# A helical minibinder against an OB domain-containing protein

The starting design is a 74-residue, three-helix minibinder that lies across the strands and C-terminal helix of its target, an OB domain-containing protein. All structures and effects on binding here are computational estimates, with no experimental test behind them.

Target sequence: MLDFLGDLRRTHMCGALRASDAEKKAVLMGWVNRRRDLGNLIFIDVRDRTGITQVVFHKENNPALHQKAGELRNEYVIAAIGAVKLREPNTINKNIGTGEIELIAEELRILNEAKQPQFLPGDSVAAQGGDCHSRLSFISGIF

Starting binder sequence: SGELRETVRKFEERMTKLIAKYGNEESVKVFNKHMKKIKKILKSPPSEKQLGYILDFIEDFAQVMAIFARDANQ

Predicted structure:
């Protein structure tokens, strides 16, 4: 079921949040770039023209919202509302400008359901086998 | 492949400790399911797709446990 925006207004572009925005409330609007369901947590990369912010849906904090996030698919157009939080240092994503933070979701609006485009810029899985070697080297250093 | 196997071993050891401290029944089930699959993959050299899956899970689950730990300390 699709939602309406009503009076909701974007506060930040998806690529604009930084560590200095920690503890602020933010409203992001964009499309689902990537969805990962880890059970208690669902991670959604929300993308617009300026970049990506990771949005976290927390089952124990808001079961209904978490269930709603389970309906998301790639390329859905959404608005996500929540609190900006600093990531733990070992989980910082150095590959994106917003990688020091995440948005802890408090509300979700599903604005459009769309088919996944066949050729998306910035797909996490590179056709060439990308950076798996560098990812492994980095991860091994953490543990 | 030696580096990957060692990295997975260290990851499992650390996440098992974090799950015991901050986890719940669902987090244990998710972890065990993915670790079983990862260990099966590692019986042979993984394909590029399989390696991506392993690295994705390691990164994602570490984030899950970091968030659980942060929440427990509020």
């Amino acid at each position: 079921m699709l939602d309406f925006l009503g009076d909701l207004r974007r506060t930040h572009m998806c690529g604009a949040l930084r560590a200095s925005d920690a503890e602020k409330k933010a409203v992001l609007m964009g499309w689902v770039n990537r969805r990962r369901d880890l059970g208690n947590l669902i991670f959604i990369d929300v993308r617009d023209r300026t970049g990506i912010t990771q949005v976290v849906f927390h089952k124990e904090n808001n079961p209904a919202l978490h269930q709603k996030a389970g309906e998301l698919r790639n390329e859905y157009v959404i608005a996500a509302i929540g609190a900006v939080k600093l990531r733990e240092p070992n989980t910082i994503n150095k590959n994106i400008g917003t990688g020091e933070i995440e948005l802890i979701a408090e509300e979700l609006r599903i604005l459009n359901e769309a088919k996944q485009p066949q050729f998306l810029p910035g797909d996490s899985v590179a056709a060439q086998g990308g950076d798996c070697h560098s990812r492994l080297s980095f991860i091994s250093g953490i543990f | 492949s030696g580096e990957l196997r060692e990295t997975v071993r260290k990851f499992e050891e650390r996440m098992t400790k974090l799950i015991a401290k901050y986890g719940n029944e669902e987090s244990v089930k998710v972890f065990n399911k993915h670790m079983k699959k990862i260990k099966k993959i590692l019986k042979s050299p993984p394909s590029e797709k399989q390696l991506g899956y392993i690295l994705d899970f390691i990164e994602d689950f570490a984030q899950v446990m970091a968030i659980f730990a942060r929440d427990a300390n509020q």

Binder helix 3 supplies most of the interface, running from target C132 past L38, L41 and F43 to H58. Helix 1 rests against target L136, I139, S140 and F143, while helix 2 meets the loop from L38 to N40. Each mutant is built on the best design so far and compared with it. Substitutions always refer to the binder.

## The L38 patch and the C-terminal helix

The first mutant combines V30->Y and V64->Y. Both valines touch target L38, and V64 also reaches L41 and F43. The predicted effect is strongly negative, and the starting design stays. No reliable binding pose emerges. The rings may be too large for this patch, though either could be responsible.

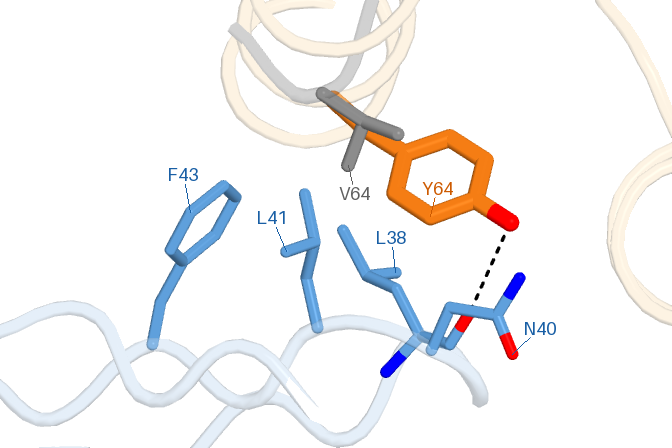
V64->Y beside target L38, N40, L41 and F43, with the old side chain in gray, the new one in orange and target residues in blue. The close-ups each come from a single predicted structure, whose polar contacts are dashed; the description keeps to bonds found in a majority of the models.

Next come T7->S and E59->I. T7 lies against target L136, I139 and S140, while E59 touches I139 and forms a salt bridge with R135. The pair is expected to hurt and is set aside. S7 only hydrogen-bonds to S140, and I59 touches F138 and I139 but cannot pair with R135. Lost packing, lost charge or both could explain the decline.

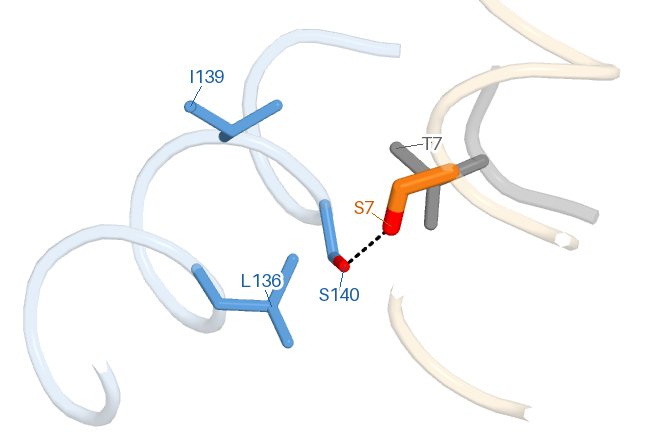
T7->S with target L136, I139 and S140.

E3->M and D56->Q replace an acid that touches target L136 and hydrogen-bonds to S140, and another that forms salt bridges with R34 and R135. This mutant scores above the starting design, and both substitutions carry forward. M3 still contacts L136 and S140, while Q56 hydrogen-bonds to R34 and lies along R34 and R36. Binder I58 also gains contact with target I139, and binder Q63 a hydrogen bond to E102. Better packing may outweigh the lost salt bridges, but neither substitution can be credited alone.

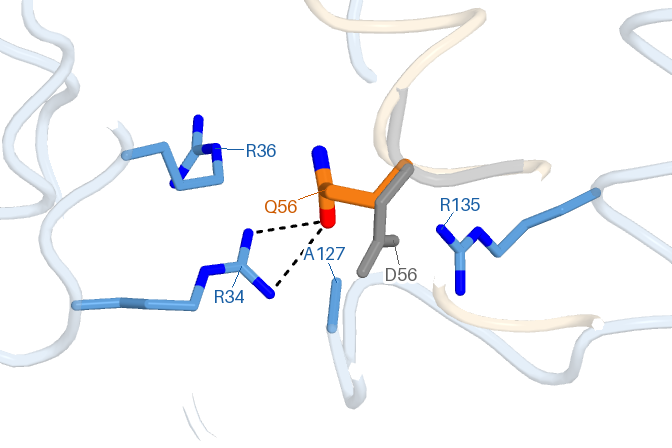
D56->Q with target R34, R36, A127 and R135.

## The strands and their rim

D71->E lengthens a helix 3 side chain that hydrogen-bonds to target H58. The predicted effect is positive, so E71 joins the best design so far. It retains the bond to H58 and adds one to N61, probably because the extra methylene extends the carboxylate's reach.

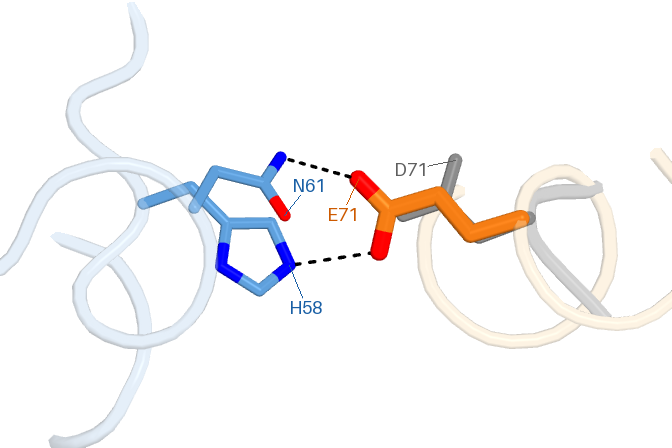
D71->E with target H58 and N61.

Q63->M changes a residue that sits against target F43 and T91 and hydrogen-bonds to Q54 and E102. The mutant scores below the best design so far, and Q63 stays. Methionine touches F43, T91 and R87 but loses the hydrogen bonds. This site seems to need a polar tip as well as packing.

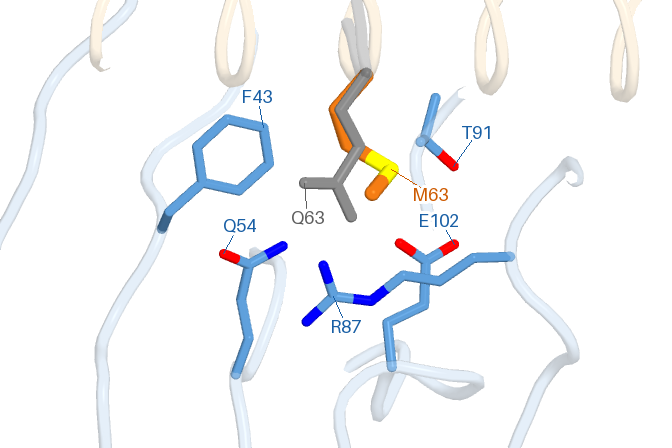
Q63->M with target F43, Q54, R87, T91 and E102.

In helix 2, S27->Y replaces a serine that only grazes target N40. The substitution is expected to hurt badly and is dropped. The model finds no dependable pose, so crowding of the target loop is only a guess. A residue with little contact does not necessarily have room to grow.

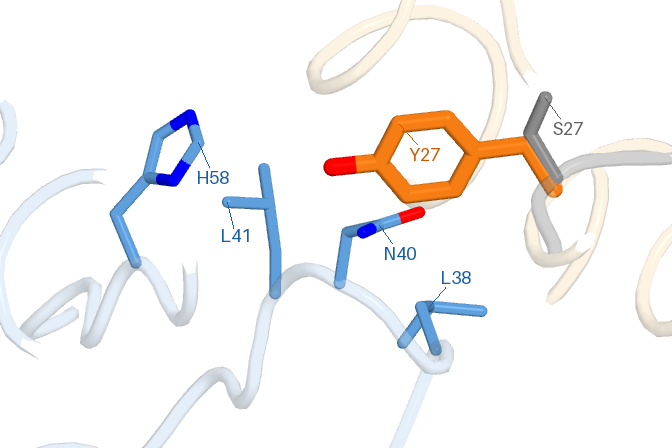
S27->Y, laid onto the earlier design's pose, with target L38, N40, L41 and H58.

## Hydrophobic contacts of helices 1 and 3

L55->I comes paired with V64->G. L55 nestles among target C132, R135, L136 and I139, and V64 covers L38, L41 and F43. The predicted effect is negative, and neither is kept. I55 has the same partners as leucine, whereas G64 hardly reaches L41 and F43, and binder I67 loses L41. Glycine is the likelier cause, since it removes packing and tends to weaken helices, but it is not tested alone.

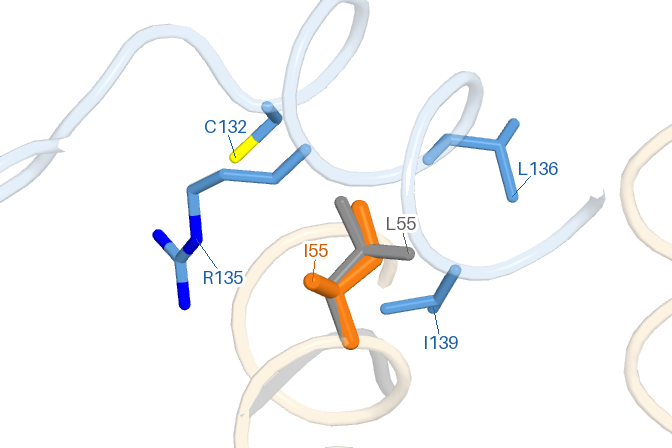
L55->I with target C132, R135, L136 and I139.

L51->V shortens the side chain that meets target C132. This mutant scores below the best design so far, which keeps L51. Valine still touches C132, so the local contacts do not explain the result. Farther along, binder I58 loses I139, I67 loses V56, and R70 trades its bond to the L86 backbone for a salt bridge with E88, perhaps reflecting a shift of helix 3.

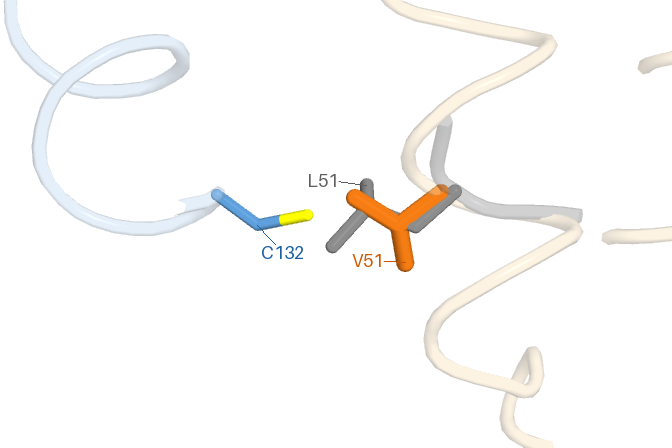
L51->V with target C132.

F11->W enlarges a helix 1 ring that rests on target F143. The change is expected to hurt, so phenylalanine remains. W11 leaves F143 and merely brushes I142. Binder L18 picks up contact with F143 as K10 loses it, suggesting that the larger ring rearranges this corner without fitting into it.

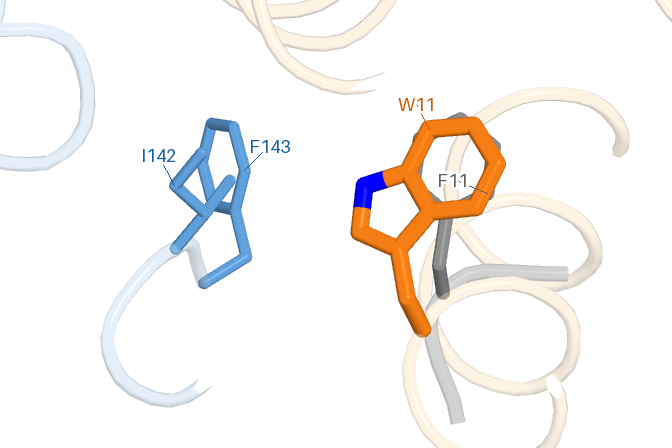
F11->W with target I142 and F143.

## The edge from L38 to N61

N24->E and V30->F alter a loop residue that hydrogen-bonds to target N40 and E60, and the valine beside L38. The mutant scores far below the best design so far and is discarded. No trustworthy pose is found. E24 might repel E60, and F30 might crowd L38, but their effects cannot be separated.

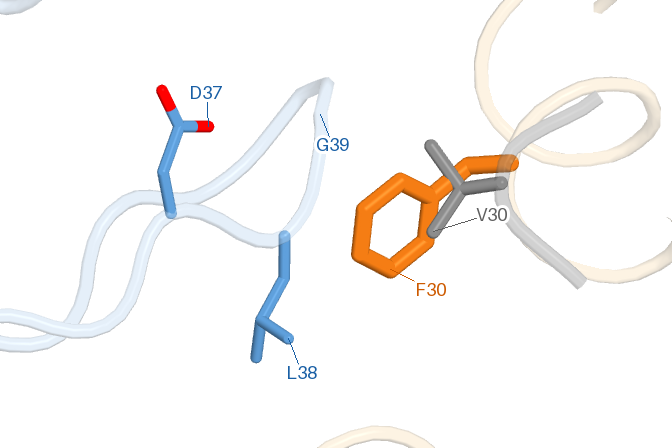
V30->F with target D37, L38 and G39.

Another pair is E26->R and E71->P. E26 lies against target G39 and N40, hydrogen-bonds to N40 and forms a salt bridge with K59, while E71 bonds to H58 and N61. The predicted effect is strongly negative, and both glutamates stay. R26 still touches the loop but puts positive charge near K59, and P71 makes no lasting target contact. Repulsion, lost hydrogen bonds and proline's disruption of the helix could all contribute.

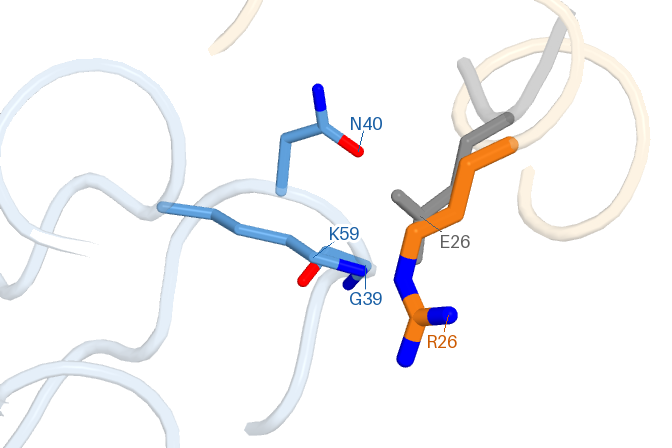
E26->R with target G39, N40 and K59.

E71->L changes the partner of target H58 and N61 on its own. It is expected to hurt considerably, and E71 is retained. Leucine scarcely touches H58, and binder R70 loses its bond to the L86 backbone. With glutamate ranking above aspartate and far above leucine, the site appears to reward hydrogen bonding at the right reach.

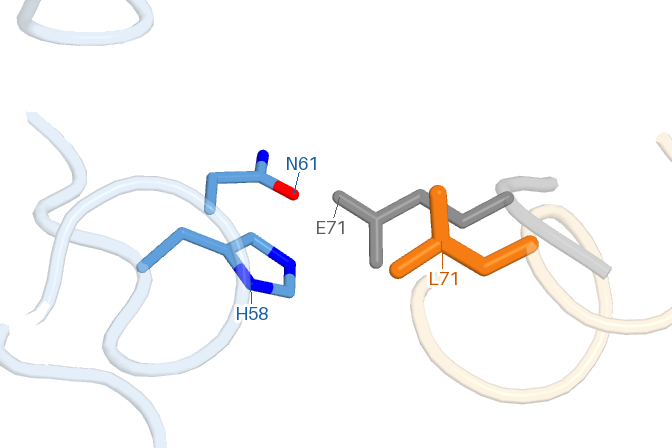
E71->L with target H58 and N61.

## Around F143, R135 and K59

A62->M extends a helix 3 residue that has only marginal contact with target T91. The mutant scores above the best design so far and takes its place. M62 reaches N90, I142 and F143, although binder M15 and I58 give up contact with F143. The flexible side chain probably fills a gap between the target's N90 region and its C-terminus.

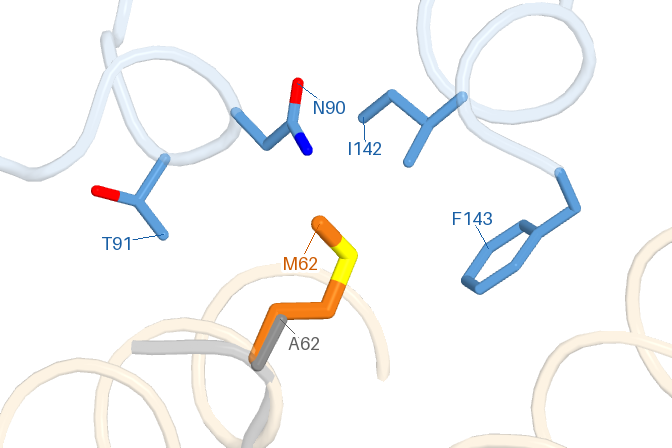
A62->M with target N90, T91, I142 and F143.

E59->D shortens the acid that pairs with target R135 and leans on I139. The predicted effect is negative, so E59 stays. Aspartate preserves the salt bridge but loses I139, as does binder I58. The earlier isoleucine, in a double mutant, kept that packing without the charge. Glutamate may suit the position because it supplies both.

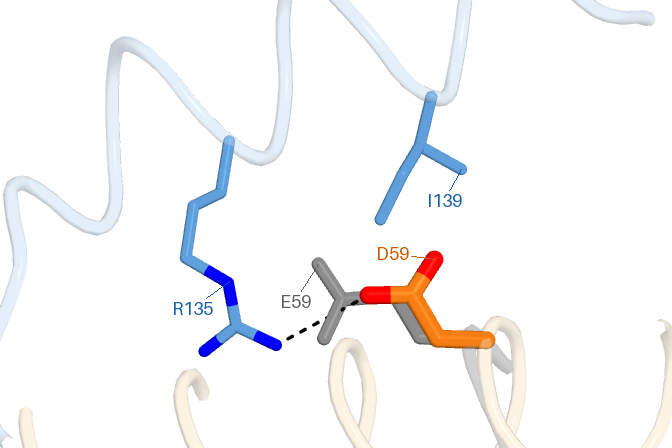
E59->D with target R135 and I139.

R14->F is combined with E26->R. R14 rests against target F143, and E26 engages G39, N40 and K59. Together they are expected to hurt, and neither carries forward. F14 maintains contact with F143. R26 keeps the N40 hydrogen bond this time but again brings like charge near K59, and binder N24 loses its bond to E60. Charge reversal is a plausible cause, leaving the effect of F14 unresolved.

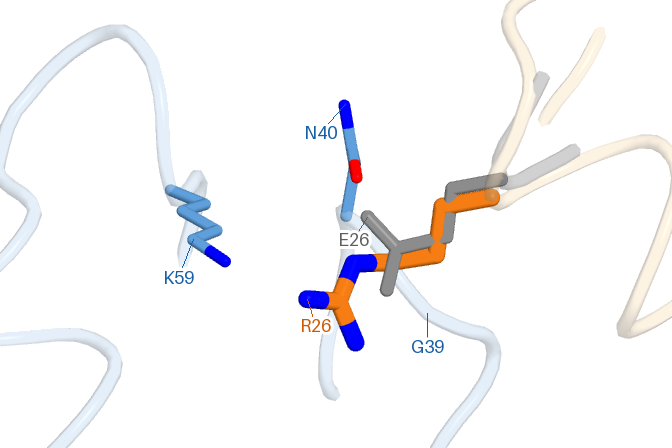
E26->R with target G39, N40 and K59.

M3->L swaps the hydrophobic side chain lying on target L136 and S140. The predicted effect is neutral, and M3 is kept. Leucine contacts the same residues, suggesting that either shape serves here.

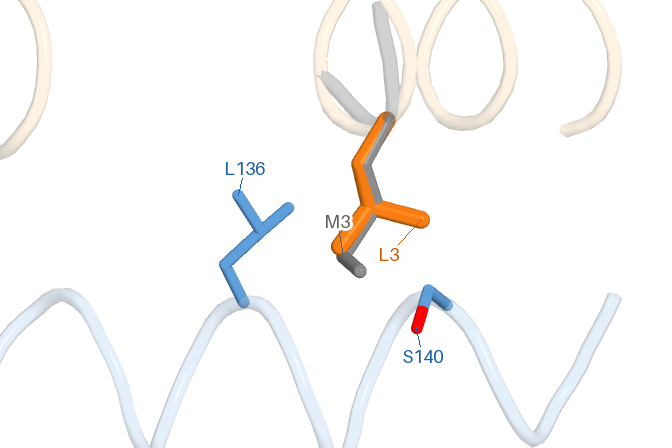
M3->L with target L136 and S140.

E26->Y replaces the glutamate that hydrogen-bonds to target N40 and pairs with K59. This mutant scores far below the best design so far and is not adopted. Tyrosine still touches G39 and N40 but makes neither polar interaction. Along with the arginine mutants, this suggests that the position needs negative charge and that contact with the loop is not enough.

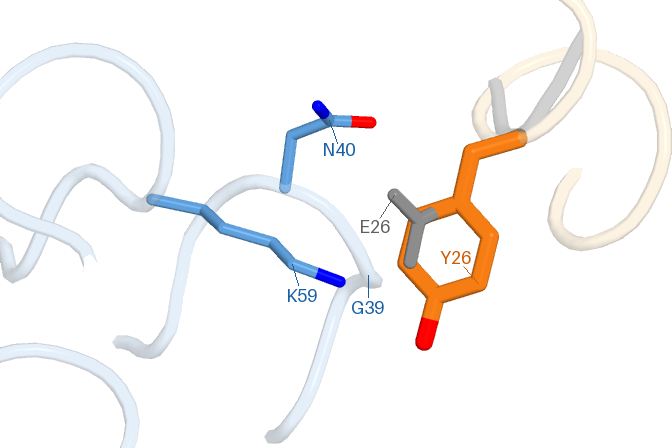
E26->Y with target G39, N40 and K59.

## What the target wants

The best design overall carries E3->M, D56->Q, A62->M and D71->E. It scores far above the starting design, and its interface is modeled with confidence.

Final binder sequence: SGMLRETVRKFEERMTKLIAKYGNEESVKVFNKHMKKIKKILKSPPSEKQLGYILQFIEDFMQVMAIFAREANQ

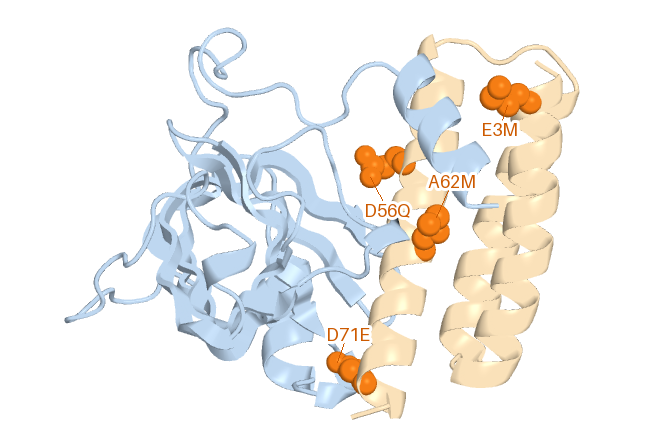
The final complex, with the target in pale blue, the binder in pale orange and side chains that differ from the start as orange spheres.

The predictions favor closely fitted hydrophobic side chains against two target surfaces. Along the C-terminal helix and F143, these are binder F11, L51, L55 and M62, with methionine or leucine at position 3. Across L38, L41 and F43, binder V30 and V64 sit alongside F57, I67 and F68, though the valines are changed only in pairs of substitutions and the others are never varied.

Around these surfaces, the predictions favor polar groups with the right charge and reach: binder E26 for target N40 and K59, E59 for R135 and I139, Q63 for Q54 and E102, and E71 for H58 and N61. Q56 is accommodated beside target R34. Binder D60 and R70 pair with R36 and E102 but remain untested.

The predictions argue against tyrosine at binder position 27, tryptophan at 11, shorter side chains at 51 or 59, and nonpolar or aromatic replacements at 26, 63 or 71. On the weaker evidence of double mutants, they also disfavor aromatic rings at 30 or 64, glycine at 64, proline at 71 and positive charge facing target K59.